# Fitting a minibinder to a mixed surface on a Chloroflexota protein phosphatase

This site on a protein phosphatase from Chloroflexota mixes nonpolar tryptophan, valine and proline side chains with charged groups, most of them positive. A binder has to cover the nonpolar surface while leaving those charges either paired or exposed to water. All structures and binding outcomes described here were predicted by computation, and none came from an experiment.

Target sequence: MKKEKSKRYMNLIQRIGILYGRLTDQGVKVTTWWAADHFVRILTGAPIRRVSQITPQLHVGGQYRRRGWHRLARRGITAVVNLRIEFDDNAAGIAPVRYLYLPTVDDTPPTLDQLSQASAFIAEEVQRGGAVYVHCGAGVGRAATTAAAYLVSTGLTVREAWTRIQQVRPFIRPKPAQVEQVARFAAQRQGQPHPNSGDHAVEYETEKTGG

Starting minibinder, 75 residues: MSRFEILDEFELNGYLVLGFRRDSREFVSFATEDGEPKSYYIVDDVVRDEKGNPVPEDIAEVARRAYRVWKRRRR

Co-folded model of the target and the binder:
């Protein structure tokens, strides 16, 4: 009886300590990157490159400031996609010439049409040899969702797209609705004919029932 | 540890299923034939939507099946 109580008591305390250590250690690393990126962006006007550069031509982050534009430009960024309904970079006089404004309420998904527009805009800029900064307020929801949709449009699976962003920017935290929207974007793309795939025959037959 | 991760992606009955974690909670996301993708989790064998409400049994059965497939794939 005493051994059983002592064993349970020690195991419980030991388990609580192990869980606490895991949560604090893991959370500290992610919180540290979030905090560092937040404060560097406030002070310099630009995000930390290590947690914003998803590919050489695709960057994701929070709101930049006027004084940080030269830092973004030196990284090869030539265009901006802004998802903030609450702040228009062009109206504030800080947008580059190549600018796409897709106002989206915070914590909600961009519409499928907005994801299509963003994907096309990013693809065009990549083709021209430029690079695109996709941003919202903090770069953890709306912008990450938009970047994931673009990556899906290039042929990645939904999982591959999100994983690539999360490995660079480990503090992203999309809402379930934002995750769902990228899945819907991926499914919509599969249901449409591709110019080079030969899927037109199958898609052609399935679409007739609607008409 | 990251706040978010897609843990698996697979097809079930012709629909895309995502298994993902957000904070400490695991979700399955899928669409039915006529529906939009929605996310669900299971606590004490009750399937709930993202707001925490129990779901109709026809949806719950699909969600349980998606979870079982996902868990087998993770082994």
């Amino acid at each position: 009886m005493k051994k059983e109580k002592s064993k349970r008591y020690m195991n419980l305390i030991q388990r609580i300590g192990i869980l606490y250590g895991r949560l604090t250690d893991q959370g500290v690393k992610v919180t540290t990157w979030w905090a560092a990126d937040h404060f560097v962006r406030i002070l310099t006007g630009a995000p930390i490159r290590r947690v914003s550069q998803i590919t050489p031509q695709l960057h994701v982050g929070g709101q930049y400031r006027r004084r940080g534009w030269h830092r973004l430009a030196r990284r090869g960024i030539t265009a901006v996609v802004n998802l903030r309904i609450e702040f228009d970079d062009n109206a504030a006089g800080i947008a580059p010439v190549r600018y796409l404004y897709l106002p989206t309420v915070d914590d909600t998904p961009p519409t499928l049409d907005q994801l299509s527009q963003a994907s096309a805009f990013i693809a065009e800029e990549v083709q021209r040899g430029g690079a695109v900064y996709v941003h919202c307020g903090a770069g953890v929801g709306r912008a990450a969702t938009t970047a994931a949709a673009y990556l899906v449009s290039t042929g990645l699976t939904v999982r591959e797209a999100w994983t690539r962003i999360q490995q660079v920017r480990p503090f992203i935290r999309p809402k379930p609705a934002q995750v769902e929207q990228v899945a819907r974007f991926a499914a919509q793309r599969q249901g449409q004919p591709h110019p080079n795939s030969g899927d037109h025959a199958v898609e052609y037959e399935t679409e007739k029932t609607g008409g | 540890m990251s706040r978010f991760e897609i843990l698996d992606e697979f097809e079930l009955n012709g629909y895309l299923v995502l298994g993902f974690r957000r904070d400490s909670r695991e979700f399955v996301s899928f669409a039915t034939e006529d529906g939009e993708p929605k996310s669900y989790y299971i606590v004490d064998d009750v399937v709930r939507d993202e707001k925490g409400n129990p779901v109709p049994e026809d949806i719950a059965e699909v969600a349980r099946r998606a979870y079982r497939v996902w868990k087998r794939r993770r082994r």

In the starting model, the binder's first strand set Phe4 against target Trp162, Ile172, Pro174 and Val179, then ran past target Arg159. Its second strand laid Arg22 along the target stretch from Arg173 to Pro176, while binder Glu36 and Ser39 reached target Arg184 and Glu180, respectively. Each variant was made from the working design, the best one up to that point, and compared with it.

## The second strand and the N-terminus

Variant 1 combined Glu11Asn, Arg22Tyr and Arg65Lys, and it ranked far worse than the start. Of the edited residues, only Arg22 had made steady contact, including a hydrogen bond to the backbone of target Pro174. That made its replacement the likeliest cause, but the variant could not be placed reliably on the target, so there were no new contacts to inspect.

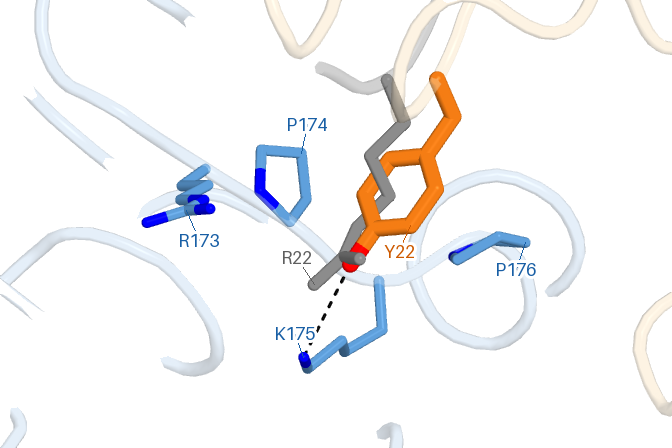
Arg22Tyr beside target Arg173, Pro174, Lys175 and Pro176, with the old side chain gray, the new one orange and target residues blue. Only one of the repeated predictions is pictured each time, with dashes for its possible hydrogen bonds; some don't hold up in repeat predictions, and the text doesn't count them.

Ser2Thr and Ser39Met, in variant 2, came out far behind in the prediction. Binder Ser2 had rested on target Gln166, and Ser39, on the fourth strand, had hydrogen-bonded to target Glu180 through both backbone and side chain. Methionine has no hydroxyl to offer a carboxylate, which may have mattered, although no dependable pose emerged.

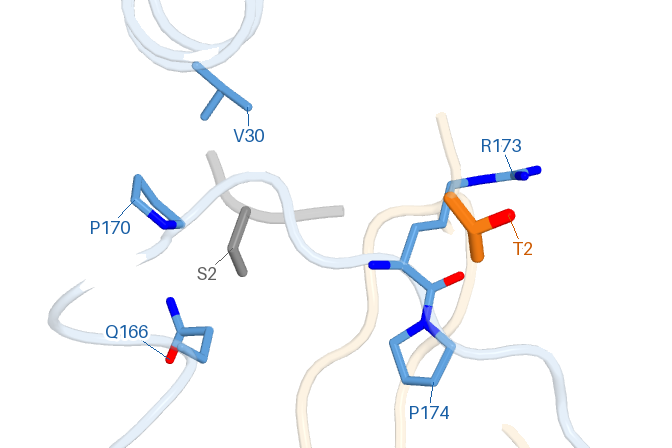
Ser2Thr, laid onto the earlier pose, near target Val30, Gln166 and Pro170.

Variant 3 carried Met1Ala and Phe4Ile and was far inferior by the score. Its placement was also uncertain. Binder Met1 had bonded to target Gln26 through the backbone, which alanine could in principle do too. Suspicion therefore fell on position 4, where a branched isoleucine might not span the nonpolar patch that the phenyl ring had covered.

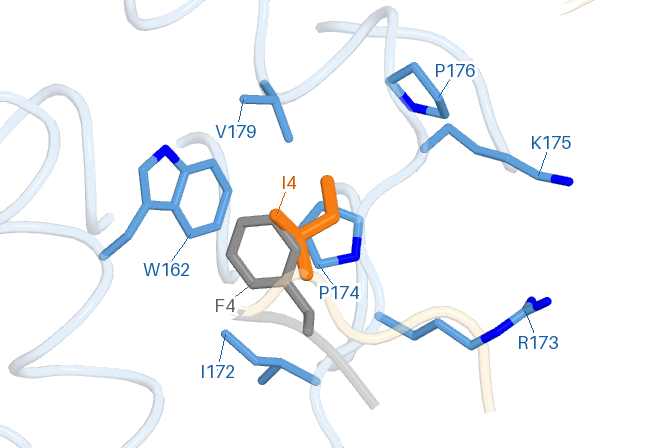
Phe4Ile, laid onto the earlier pose, with target Trp162, Ile172, Pro174 and Val179.

With Glu11Asn, Phe20Tyr and Glu33Ala, variant 4 ranked better and became the working design. Binder Phe20 had touched target Pro176 and Val179. In the shifted pose, Tyr20 kept only the valine contact, and binder Pro37 reached target Ala183. Asn11 made no steady contact, and Ala33 only grazed target Tyr204. Either the added hydroxyl or the reduced negative charge could have helped, and the contacts did not settle which.

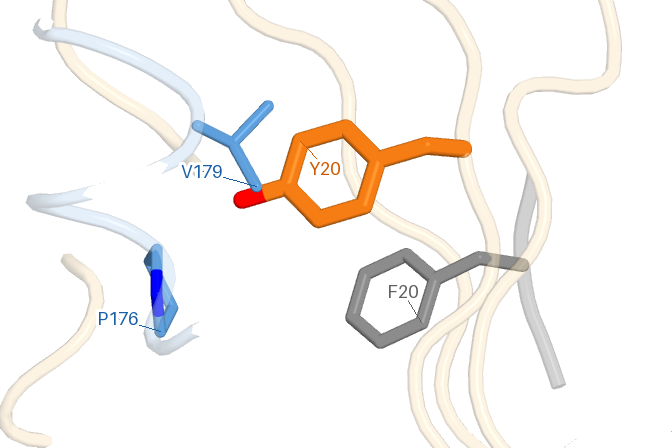
Phe20Tyr with target Pro176 and Val179.

## The binder loops around target Arg173

Variant 5 introduced Asn13Glu, Asp23Ser and Glu36Leu, a set computed to be strongly unfavorable. The salt bridges from binder Asp23 to target Arg173 and from binder Glu36 to target Arg184 both disappeared, although Leu36 still leaned on the latter arginine. Position 13 lost a marginal contact with target Val202. Leaving target arginines without acidic partners was a plausible cost, but the two bridges could not be weighed separately here.

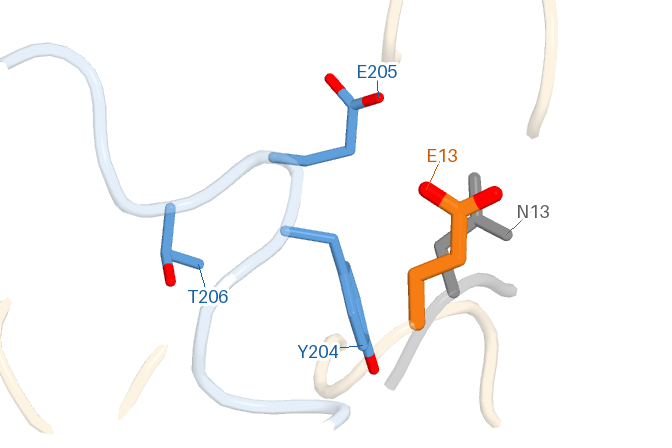
Asn13Glu near target Tyr204, Glu205 and Thr206.

Arg3Asp and the reversion Tyr20Phe made up variant 6, which ranked far lower. Asp3 removed a positive charge from beside target Arg173, but lost the arginine's packing on target Phe171. Phe20 regained target Pro176, while binder Asp23 stopped packing against target Arg173. An apparently better charge match was thus not enough, perhaps because side-chain reach or the tyrosine hydroxyl counted for more.

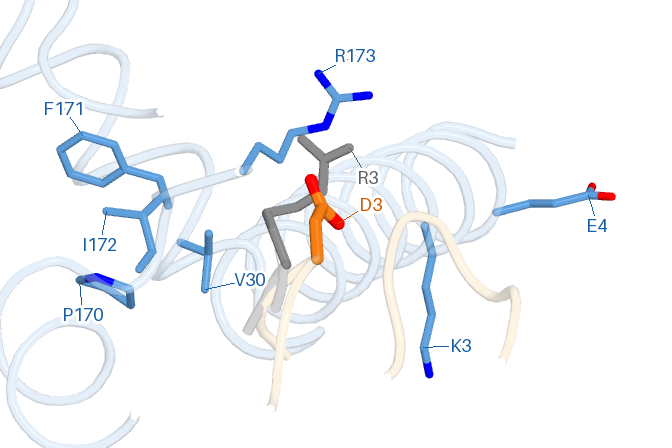
Arg3Asp beside target Pro170, Phe171, Ile172 and Arg173.

Variant 7, Arg3Trp with Tyr20Gln, ranked about level with the working design and was not kept. Trp3 gave up target Phe171 but lay against target Arg173 and hydrogen-bonded to the backbone of target Pro174. Gln20 traded packing on target Val179 for a hydrogen bond to target Glu180. A ring at position 20 was therefore dispensable in this pairing, though one edit may have offset the other.

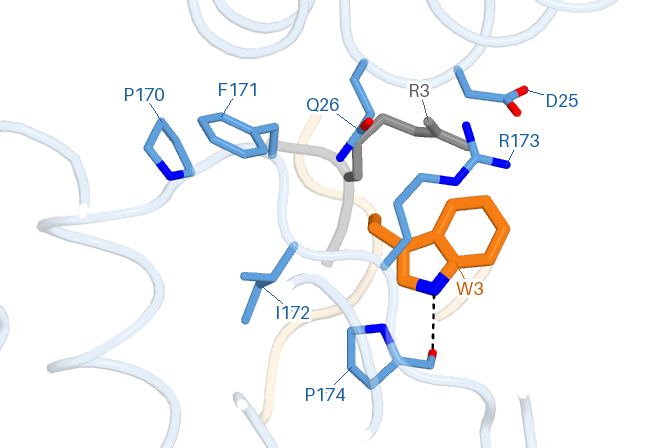
Arg3Trp with target Phe171, Arg173 and Pro174.

## The first two strands and their neighbors

Met1Thr, Ile6Tyr and Tyr15His left variant 8 far behind in the prediction. Positions 1 and 15 had only brushed the target. Tyr6 kept isoleucine's packing on target Arg159 and Trp162 and spread onto target Val158 and Val179, but lost its backbone hydrogen bond. Binder Glu9 also lost its hydrogen bonds to target Thr157 and Arg159, and binder Leu18 left target Val158. The larger ring seemed to gain contact at its neighbors' expense.

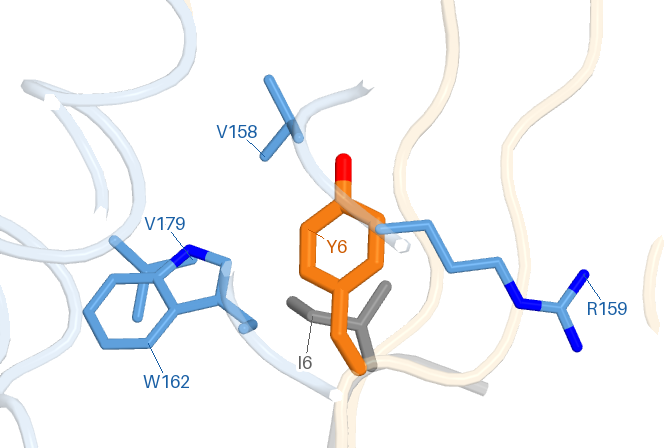
Ile6Tyr among target Val158, Arg159, Trp162 and Val179.

Variant 9 paired Tyr15Asp with Arg22Tyr and ranked far worse. Tyr22 covered the same stretch as arginine and hydrogen-bonded to target Lys175, but the bonds to the backbone of target Arg173 and Pro174 were gone. A guanidinium group can donate to several carbonyls at once, which may outweigh repulsion from nearby positive charges. Asp15 had no steady contact, though an indirect effect remained possible.

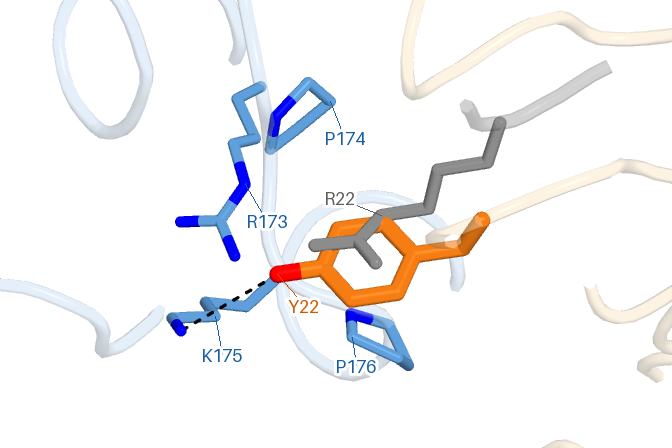
Arg22Tyr along target Arg173, Pro174, Lys175 and Pro176.

In variant 10, Arg3Tyr, Asp8Pro and Tyr15Arg were together computed to be unfavorable. Tyr3 added contact with target Val30 and a hydrogen bond to target Thr31, Pro8 settled against target Arg159, and Arg15 found no steady partner. However, the backbones of binder Ile6 and Leu7 no longer bonded to target Arg159, and binder Glu9 lost its bond to target Thr157. Proline restricts the backbone and may have distorted this strand.

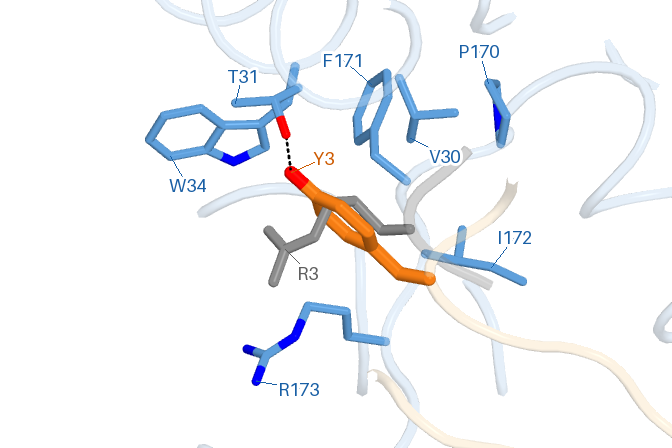
Arg3Tyr near target Val30, Thr31, Phe171 and Arg173.

Tyr15Phe and Leu18Arg made variant 11 far inferior by the score. No trustworthy pose was found. The first edit merely removed a hydroxyl at the fringe of the interface, whereas the second put a charge where leucine had met target Val158. Taking arginine out of water to face a valine is costly, so position 18 was the stronger suspect.

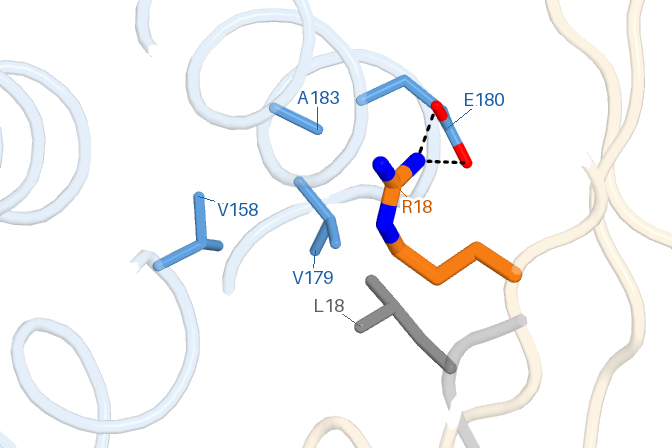
Leu18Arg with target Val158, Val179, Glu180 and Ala183.

## Contacts along the target's helices

Variant 12, with Ser2Val and Glu36Trp, came out about even, and the working design stayed as it was. Val2 rested on target Gln166 as serine had. Trp36 kept the packing against target Arg184 without the salt bridge. This suggested that the bridge was replaceable and, in hindsight, pointed more toward Asp23Ser in variant 5.

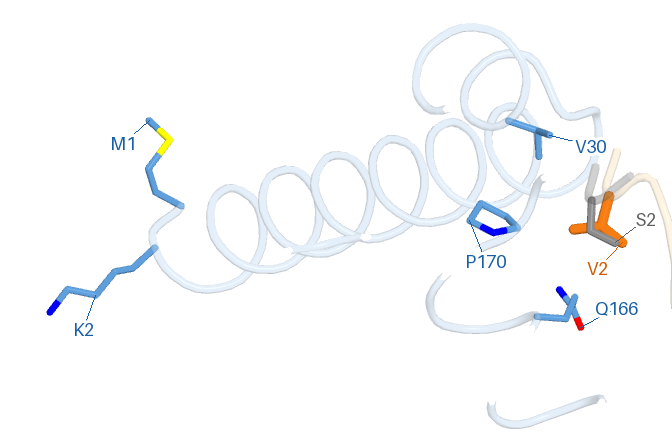
Ser2Val near target Val30, Gln166 and Pro170.

Glu9Leu, Phe27Tyr and Lys38Tyr formed variant 13, which ranked much lower. Leu9 touched target Val158 and Ala183 but could not reproduce glutamate's hydrogen bonds to target Thr157 and the backbone of target Arg159. Tyr27 lost target Pro176, Tyr38 made no steady contact, and binder Phe4 slipped off target Trp162 and Ile172. Losing the polar anchor at position 9 may have let the strand slide, although that edit was not isolated.

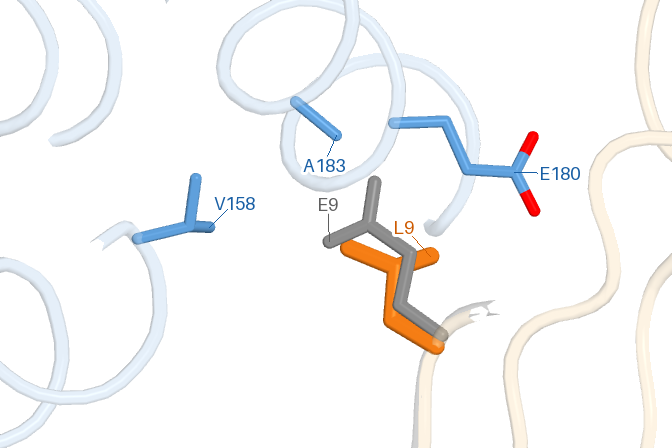
Glu9Leu, with the old binder laid onto the new pose, beside target Val158, Glu180 and Ala183.

Variant 14 joined Ile6Val to Glu50Pro and came out ahead in the prediction, so both edits entered the working design. Val6 still lay against target Arg159 and Trp162, though without its backbone hydrogen bond, and binder Glu9 gained a bond to the backbone of target Val158. Pro50 kept the contact with target Pro176 while removing a negative charge near target Glu180. Reduced repulsion and a better-seated first strand were both reasonable explanations.

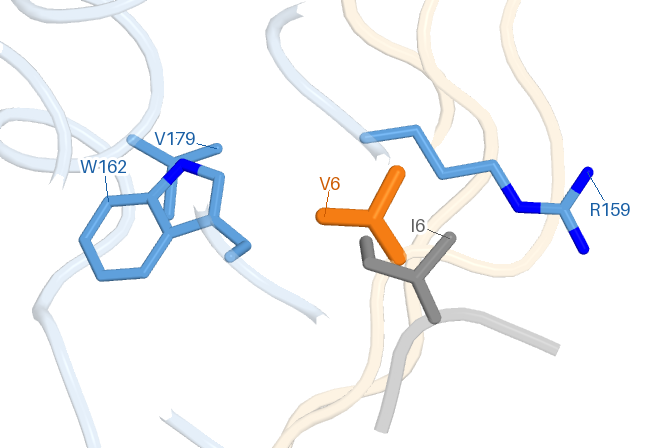
Ile6Val with target Arg159, Trp162 and Val179.

## The target surface from Pro170 to Arg184

Asn11Arg with Arg22Tyr, variant 15, ranked worse than the new working design. Position 11 made no steady contact before or after. Tyr22 again exchanged bonds to the target backbone for one to target Lys175, and binder Arg3 lost its packing on target Val30 and Phe171 and its backbone bond to target Pro170. This strengthened the inference that binder Arg22 helped hold the neighboring N-terminus in position.

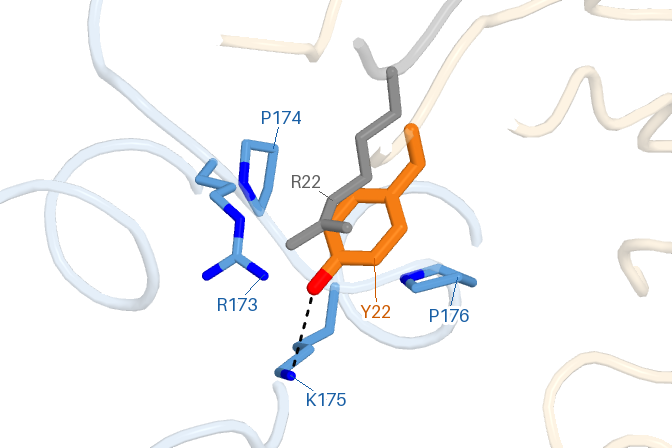
Arg22Tyr beside the target stretch from Arg173 to Pro176.

Variant 16 contained Leu12Phe and Glu36Gln, was roughly tied by the score, and was not carried forward. Position 12 stayed without a steady partner, while Gln36 replaced the salt bridge to target Arg184 with a hydrogen bond and packing. Elsewhere, binder Asp8 gained a salt bridge to target Arg159, and binder Arg3 lost contacts with target Pro170 and Phe171. These gains and losses may have cancelled.

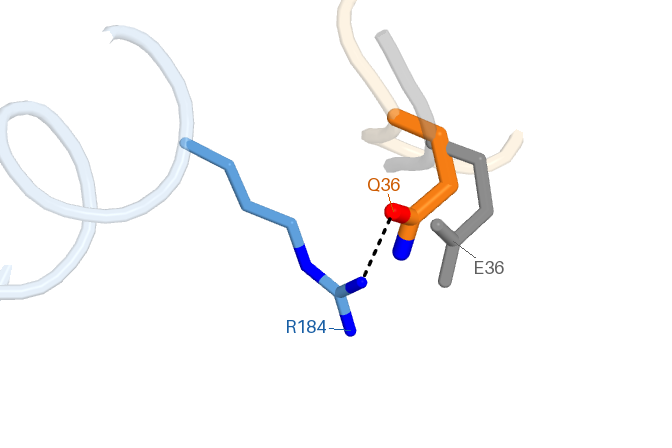
Glu36Gln with target Arg184.

Leu18Met and Tyr20Phe, in variant 17, were computed to be highly unfavorable. Both residues kept their contacts, with Met18 adding target Ala183 and Phe20 adding target Pro176, while binder Arg3 came away from target Phe171. Such modest changes did not explain so large a drop. Still, both variants that restored Phe20 had fallen far behind, which hinted that a polar group was useful there.

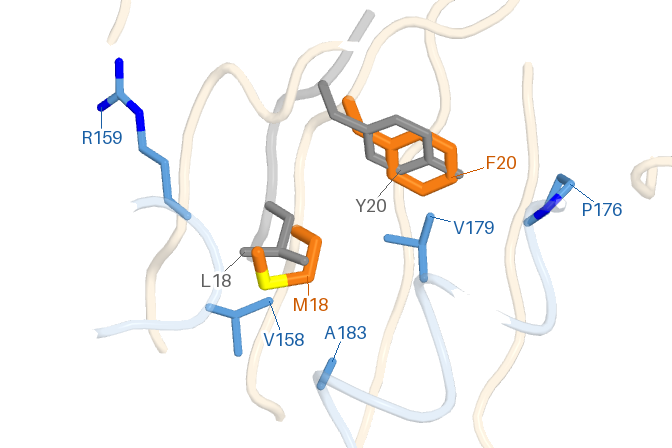
Leu18Met and Tyr20Phe with target Val158, Pro176, Val179 and Ala183.

Variant 18 brought together Arg3Asp, Arg22Tyr and Lys38Ser and ranked lower. Ser38 gained a backbone hydrogen bond to target Glu180. Asp3, however, scarcely reached target Arg173 and lost the arginine's contacts with target Val30, Pro170 and Phe171, while Tyr22 again lacked the bonds to the target backbone. Removing both binder arginines from this positive region appeared to cost more in contacts than it saved in repulsion.

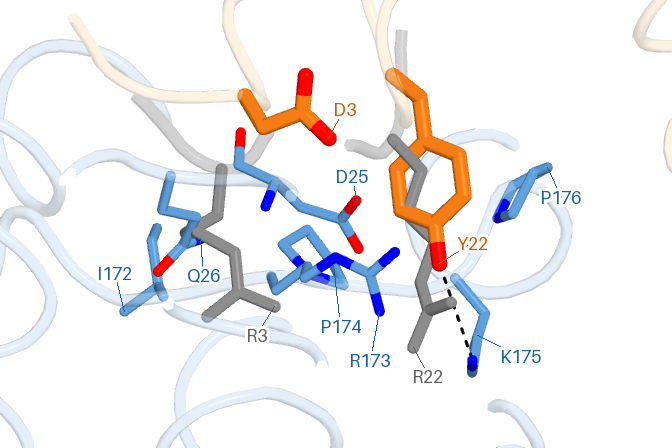
Arg22Tyr and Arg3Asp with target Arg173, Pro174, Lys175 and Pro176.

## The whole interface

The best design overall was variant 14, which carried Ile6Val, Glu11Asn, Phe20Tyr, Glu33Ala and Glu50Pro. It ranked far better than the start, and its interface was predicted with confidence.

Final sequence: MSRFEVLDEFNLNGYLVLGYRRDSREFVSFATADGEPKSYYIVDDVVRDPKGNPVPEDIAEVARRAYRVWKRRRR

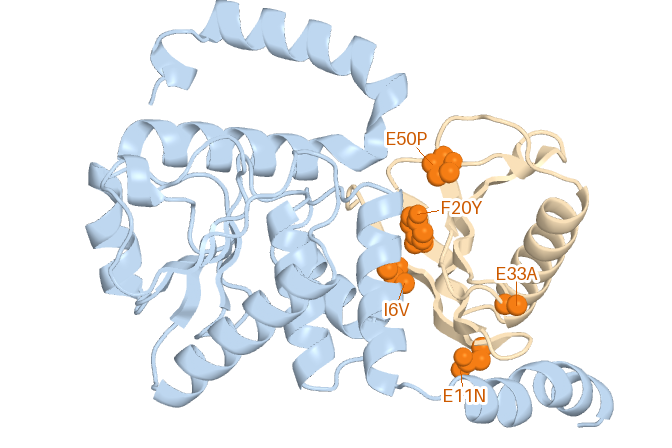
The final complex, with the target pale blue, the binder pale orange and the side chains that differ from the start as orange spheres.

Because every variant combined edits, the preferences at single positions remained inferences. For the target's nonpolar surface, the predictions favored an aromatic ring at binder position 4, a compact aliphatic residue at 6 and leucine at 18. At position 20 they favored tyrosine, with glutamine tolerated alongside Trp3. Binder Phe27 and an uncharged Pro50 covered target Pro176.

Among polar contacts, the predictions favored keeping binder Glu9 bonded to target Thr157 and the adjoining backbone, binder Arg22 on the target loop's backbone, binder Asp23 opposite target Arg173, and binder Ser39 beside target Glu180. Position 3 suited a large side chain, arginine or tryptophan, and position 36 tolerated glutamine or tryptophan in place of glutamate.

The predictions disfavored variants with aspartate at 3, tyrosine at 6 or 22, proline at 8, leucine at 9, arginine or methionine at 18, or a return to phenylalanine at 20. Extra packing or a tidier charge match was often not enough, particularly when binder Glu9 or Arg22 lost its hydrogen bonds.